Reading a minibinder interface on a bacterial CsbD-like protein

The surface our binder covered, on a bacterial CsbD-like domain-containing protein, was a patch of aromatic and aliphatic side chains presented by helices. Beside it ran a loop with a pair of glycines leading into charged residues, and both ends of the target chain lay at its edges.

The target sequence was: MDHNVFKGKWNQLKGEAKKQWGELTDDDLDKIGGEKDKLIGKLQERYGHSKDAAEKEYHDWTRSRQL

The starting minibinder, 85 residues long, was: SANVFHIMAGQSFMNKLGDDSPESKRALEKFEKAAEEAERLRQEAPGASKAELKRAARELVEKHLGDESKDIRDKGIDSLDDQID

Folding the sequences together gives this model.
């Protein structure tokens, strides 16, 4: 099973997320853990985005990045 | 190379499984394939609606996790649906 490979990809993704949203911390991202709604909530908290604006940023990001 | 959609879905699925049992590890391997295909479909059909993507996700979970329990298949569907919404 490629459990270790998946962890490595997660670590890369956390790095890309911090580049996209510099206010997110490693602790934020570890607590989000792949849960989209938690990421949306943290974007609202740290950036003051509306839910719709945070969702748009998330979906744009998920379509634009290849690691 | 890995894509954001695929990785987010995989992390969500691991959280929903909640353990590191051999059964969960086997399910994760199958889910990885379903998530990769779902990501590819999403990239190749940018005009697809959320409803169309969710139908495709259900087909992919049945294709790759069809021999798993209903609970595991439902968790796989939920993980993909969450990323699509």
């Amino acid at each position: 099973m490629d459990h270790n490979v998946f962890k490595g990809k997660w670590n890369q993704l956390k790095g890309e997320a911090k580049k996209q949203w510099g206010e997110l911390t490693d602790d934020d991202l570890d607590k989000i853990g792949g849960e989209k709604d938690k990421l949306i909530g943290k974007l609202q908290e740290r950036y003051g985005h509306s839910k719709d604006a945070a969702e748009k940023e998330y979906h744009d990001w998920t379509r634009s990045r290849q690691l | 190379s890995a894509n954001v959609f695929h990785i987010m879905a995989g992390q969500s699925f691991m959280n929903k499984l909640g353990d590191d049992s051999p059964e969960s590890k086997r399910a994760l391997e199958k889910f990885e394939k379903a998530a990769e295909e779902a990501e590819r479909l999403r990239q190749e059909a940018p005009g697809a609606s959320k409803a169309e993507l969710k139908r495709a996700a259900r087909e992919l979970v049945e294709k790759h996790l069809g021999d798993e329990s209903k609970d595991i298949r439902d968790k796989g569907i939920d993980s993909l649906d969450d990323q699509i919404d």

Every structure and every effect on binding described here was predicted by computation, and none was measured. In each round a script made a mutation in the running best, and the variant was compared with that design.

Round 1 made V4H in the binder's first helix, and predicted affinity fell sharply. The valine had nestled among the target's L13, W61, T62 and R65. With histidine, the binder could not be placed reliably, so we can only infer that a larger, polar ring suited this site poorly.

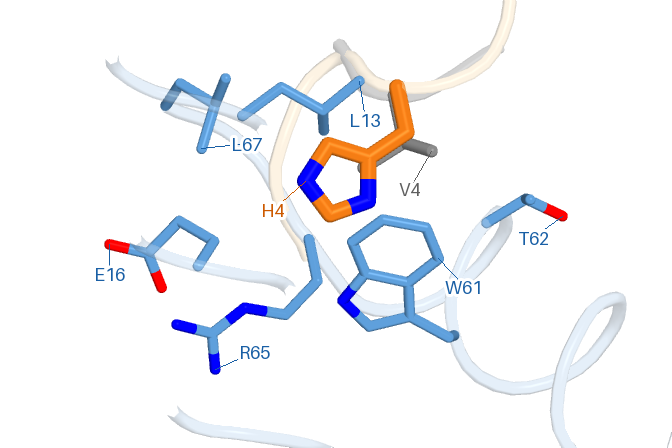
V4H laid onto the earlier pose near target L13, W61, T62 and R65, with the old side chain gray, the new one orange and target residues blue. Each close-up shows one of several predicted models, with close polar atoms joined by dashes; the discussion ignores those that don't recur across predictions.

Round 2 made D82N in the fourth helix, and predicted affinity rose. The aspartate had sat close to the target's E35, negative beside negative. Asparagine, similar in shape but neutral, lay against target K36 and hydrogen bonded to its backbone and to target D37. Elsewhere, binder K16 gained a salt bridge with target E35, and binder M14 and D20 reached target H3. Relief of charge repulsion was a likely cause. D82N was carried forward.

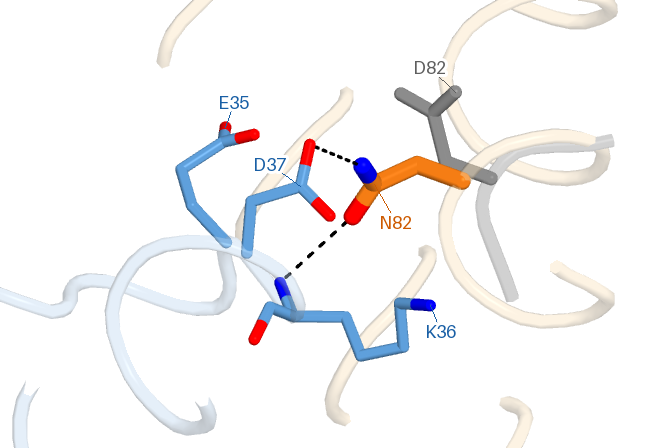
D82N beside target E35, K36 and D37.

With A2L in round 3, predicted affinity held about level. Alanine, in the binder's opening loop, had only grazed the target's C-terminal tail. Leucine leaned on target M1 and K9, and its backbone hydrogen bonded to that of target L67. The added contact brought no clear benefit, and alanine stayed.

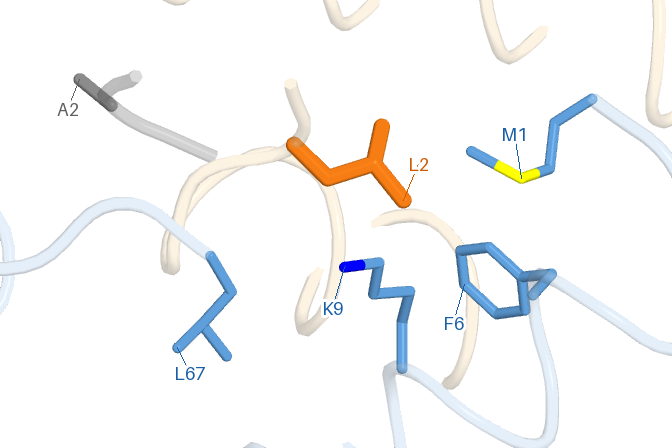
A2L near target M1, K9 and L67, with the old binder laid onto the new pose.

Round 4 tried Q11L in the first helix, and predicted affinity fell. Leucine touched the same target residues as glutamine had, F6, W10, G33 and G34, but binder I7 and M8 both lost contact with target W10. A branched side chain may have disturbed the fit of its neighbours around that tryptophan.

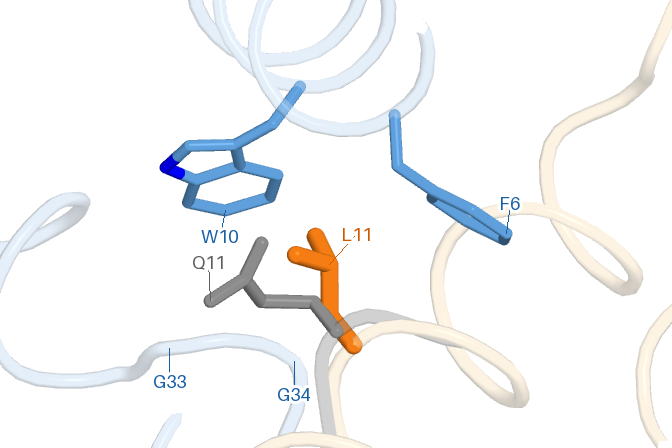
Q11L with target F6, W10, G33 and G34.

In round 5 came V4L, and predicted affinity fell steeply. Where valine had fitted against target L13, W61, T62 and R65, leucine yielded no dependable model of the complex. Both are hydrophobic, which suggested that size and shape mattered here as well.

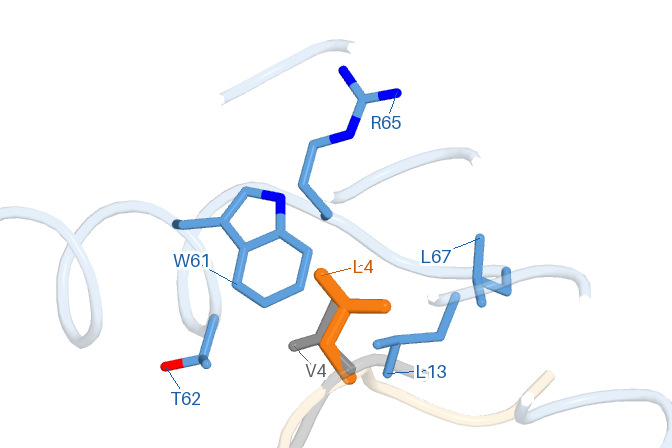
V4L with target L13, W61, T62 and R65.

Round 6 put E32F into the second helix, and predicted affinity rose. In the running best, the glutamate had rested against target F6. Phenylalanine kept that contact and added target M1, which binder I7 now touched too. An aromatic ring was plausibly a better partner than a carboxylate for these nonpolar side chains. E32F joined D82N in the running best.

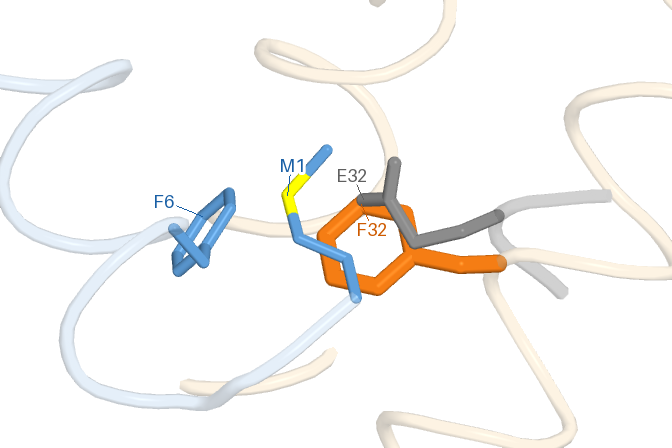
E32F beside target M1 and F6.

After I7K in round 7, predicted affinity fell a long way. From the first helix, isoleucine had spanned target M1, F6, K9, W10 and L13. The lysine variant had no trustworthy bound arrangement. Presumably a positive charge was costly among nonpolar groups and next to the target's own K9.

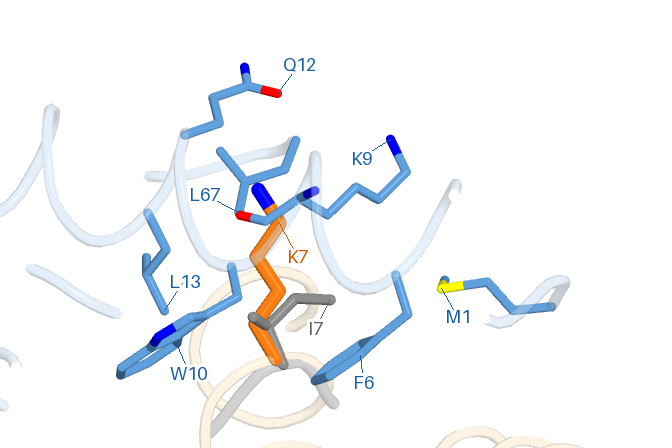
I7K laid onto the earlier pose, near target F6, K9, W10 and L13.

Round 8, S12T in the first helix, left predicted affinity essentially unchanged. Serine had hydrogen bonded to target E35. Threonine lay against that residue and bonded to the target backbone along G33, G34 and E35, while binder K16 lost its salt bridge to E35. Gain and loss may have cancelled, and serine was retained.

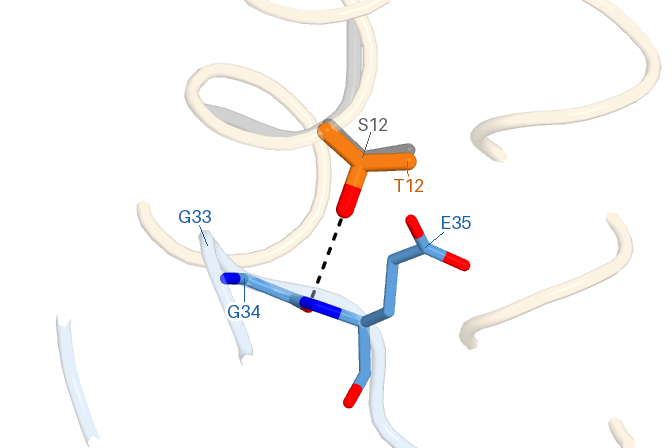
S12T beside target G33, G34 and E35.

Round 9 tested N82S, and predicted affinity hardly moved. Asparagine had hydrogen bonded to target D37 and the K36 backbone, whereas serine only brushed target E35 and K36. Since those bonds seemed dispensable, the gain in round 2 probably came from removing the negative charge. The running best kept asparagine.

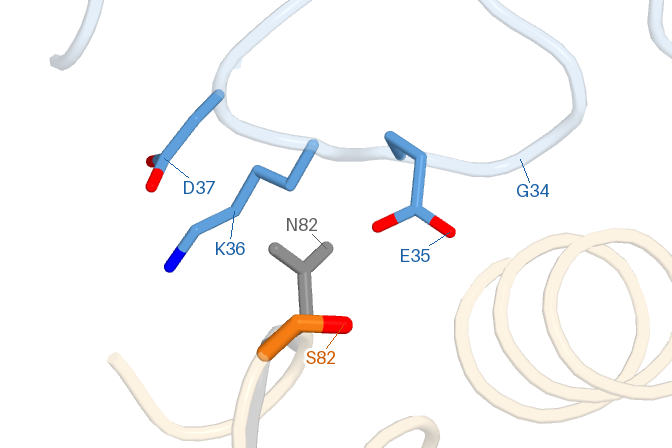
N82S with target E35, K36 and D37.

For N15Q in round 10, predicted affinity stayed about the same. The asparagine, on the first helix, had hydrogen bonded to the backbone of target G33. The longer glutamine merely skimmed that region, so the bond seemed to contribute little. The mutation was not kept.

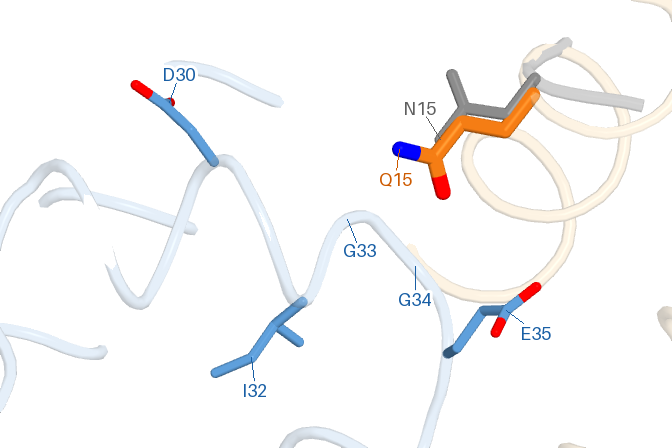
N15Q near target D30, I32, G33 and G34.

Round 11 made I7H, and predicted affinity fell heavily. Isoleucine's seat on target M1, F6, K9, W10 and L13 gave way to a complex too uncertain to interpret. Histidine is mostly uncharged, so avoiding lysine's charge was apparently not enough.

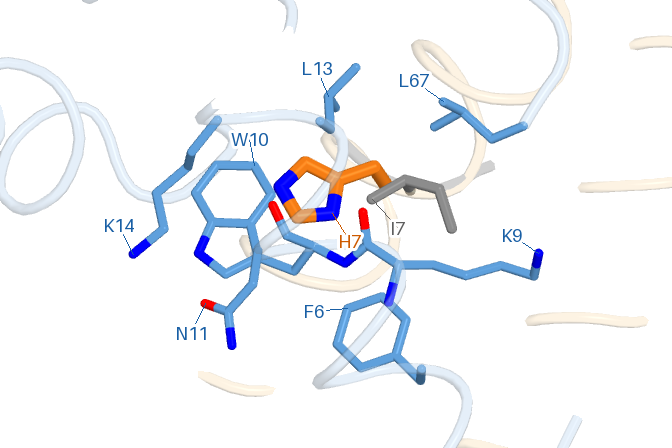
I7H laid onto the earlier pose, near target F6, K9, W10 and L13.

Round 12 tried I7F, and the fall in predicted affinity was large. The ring still touched target M1, F6 and K9 and reached L67, but it lost isoleucine's contacts with target W10 and L13. Binder V4 also came off target L13, and binder Q83 and D85 lost hydrogen bonds. Even a hydrophobic replacement could apparently unseat the binder if its shape differed.

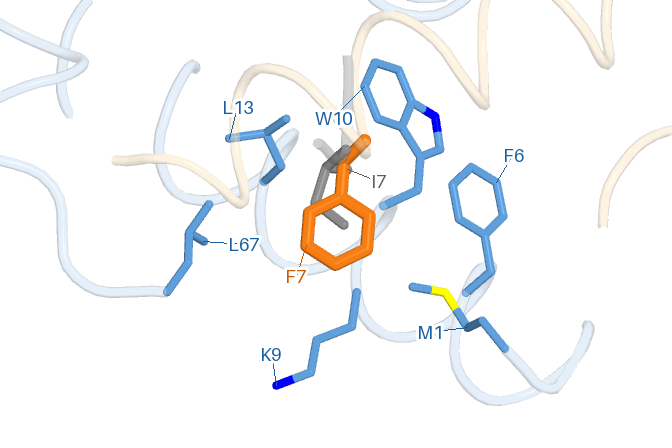
I7F with target F6, K9, W10, L13 and L67.

With S1Y in round 13, predicted affinity fell. Serine, at the binder's N-terminus, had made only glancing contact with target L67, and tyrosine settled against target Q66. These contacts did not explain the loss.

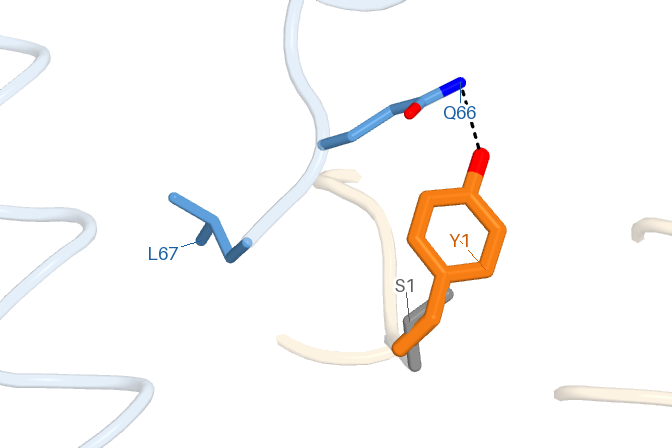
S1Y beside target Q66 and L67.

Round 14 introduced V4Q, and predicted affinity fell sharply. Glutamine still met target L13, W61 and T62, but lacked valine's contact with R65. Histidine, leucine and glutamine differ in chemistry, yet all are larger than valine and lack its branch next to the backbone. A tight space was the simplest reading.

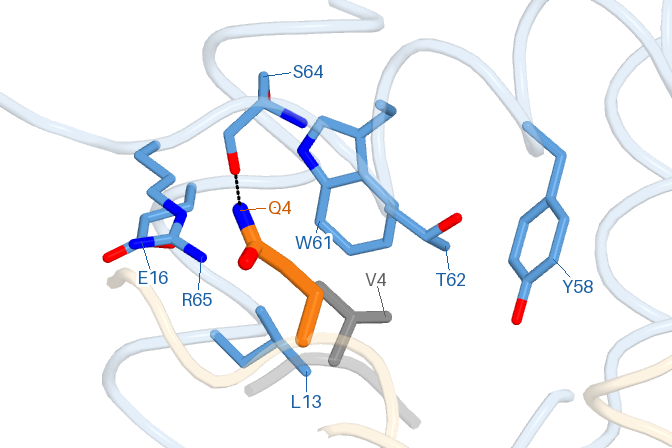
V4Q with target L13, W61, T62 and R65.

Q11I, in round 15, brought a steep fall in predicted affinity. Isoleucine retained glutamine's contacts with target W10, G33 and G34 and also touched F6. However, binder V4, I7 and M14 parted from target R65, M1 and H3, respectively. As with leucine, a branched, nonpolar residue here seemed to spoil the fit elsewhere along the helix.

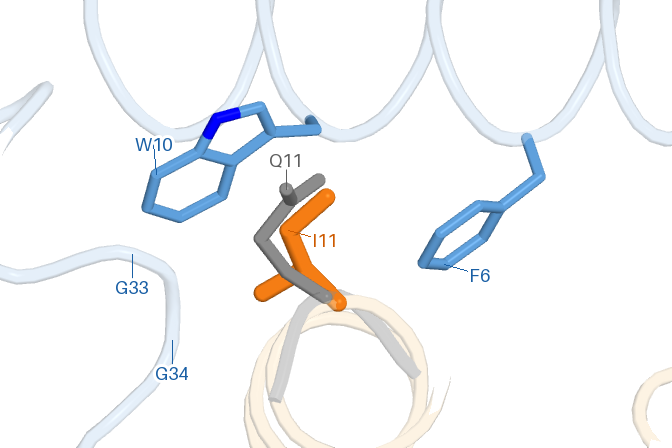
Q11I with target F6, W10, G33 and G34.

Round 16 made M14A in the first helix, with little change in predicted affinity. Methionine had lain across target H3 and F6, and alanine scarcely reached F6. That packing appeared to be optional, though the running best kept methionine.

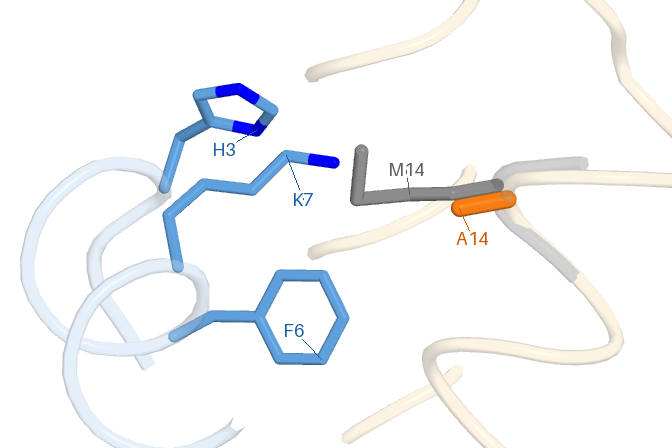
M14A near target H3, F6 and K7.

In round 17, L28F went into the second helix, and predicted affinity rose. Leucine had only just reached target H3 and F6, whereas phenylalanine pressed against both, a helical turn from binder F32. Binder V4 gained target Y58 and binder M14 gained target K7, though binder I7 lost target M1. The larger side chain probably closed a gap against the target's rings. L28F was carried forward.

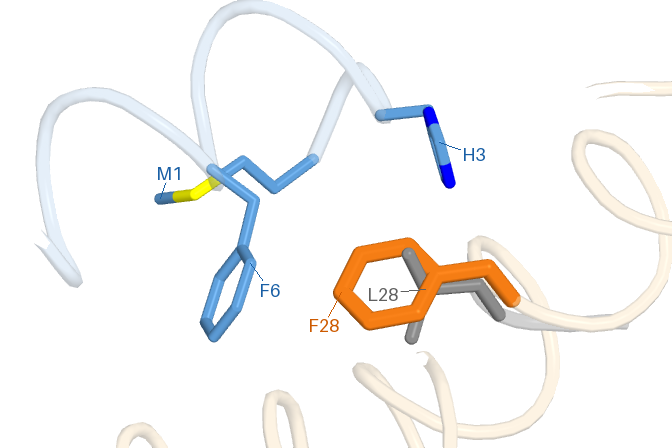
L28F beside target M1, H3 and F6.

With M8L in round 18, predicted affinity fell heavily. From the first helix, methionine had reached target W10, L13 and G34. Leucine kept the last two but lost the tryptophan, while binder V4 came off target Y58 and W61, and binder I7 off target K9. Methionine's flexible, unbranched chain probably fitted a space that leucine could not occupy without shifting its neighbours.

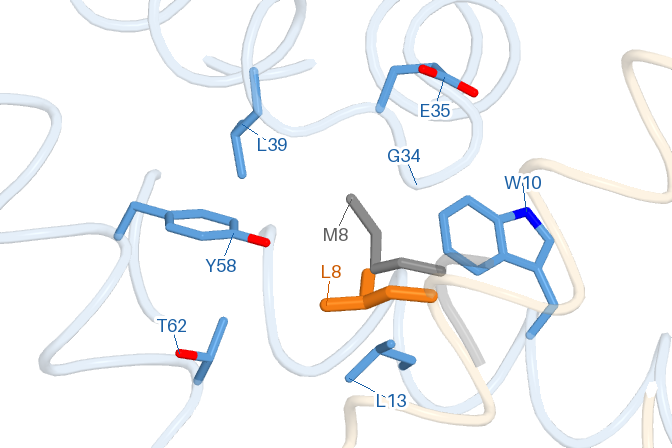
M8L with target W10, L13, G34 and Y58.

Round 19 placed H6E in the first helix, and predicted affinity rose. Neither histidine nor glutamate did more than graze target F6, so direct contacts offered no explanation. Nearby, binder S1 gained a hydrogen bond to target Q66, binder A2 a backbone hydrogen bond with target L67, and binder I7 a contact with that same leucine. The benefit may have been indirect, through the target's tail. H6E was kept.

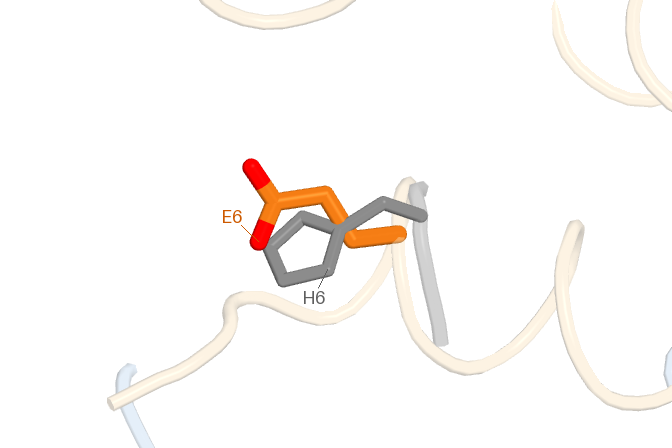
H6E, with no target residue close enough to be drawn.

The best design overall carried H6E/L28F/E32F/D82N. Its predicted affinity stood far above that of the start, and its interface was modelled with confidence.

Its sequence was: SANVFEIMAGQSFMNKLGDDSPESKRAFEKFFKAAEEAERLRQEAPGASKAELKRAARELVEKHLGDESKDIRDKGIDSLDNQID

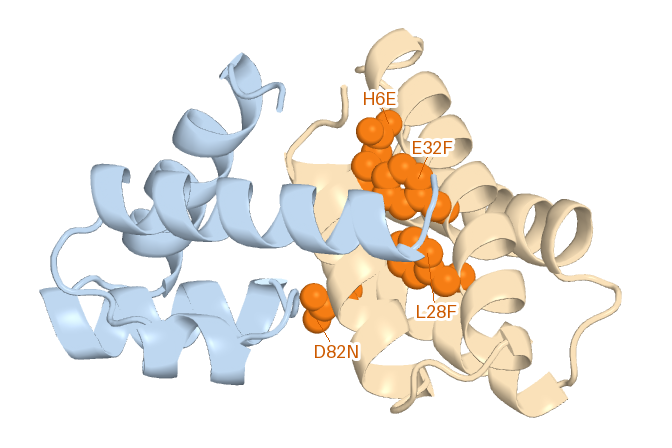
The whole final complex, with the target pale blue, the binder pale orange and the H6E/L28F/E32F/D82N side chains as orange spheres.

So what did this target want from a binder? The predictions favored a closely fitted first helix, with small, branched V4 against target L13 and W61, aliphatic I7 and flexible M8 against target W10 and L13, and Q11 beside the target's glycines. They disfavored larger residues at binder position 4, charge or rings at 7, leucine at 8, branched nonpolar residues at 11 and tyrosine at 1.

Around that core, the predictions favored aromatic rings at binder positions 28 and 32 against target F6, glutamate over histidine at binder position 6, and a neutral polar residue at 82, avoiding a negative charge beside target E35. Binder positions 2, 12, 14 and 15 tolerated the mutations tried.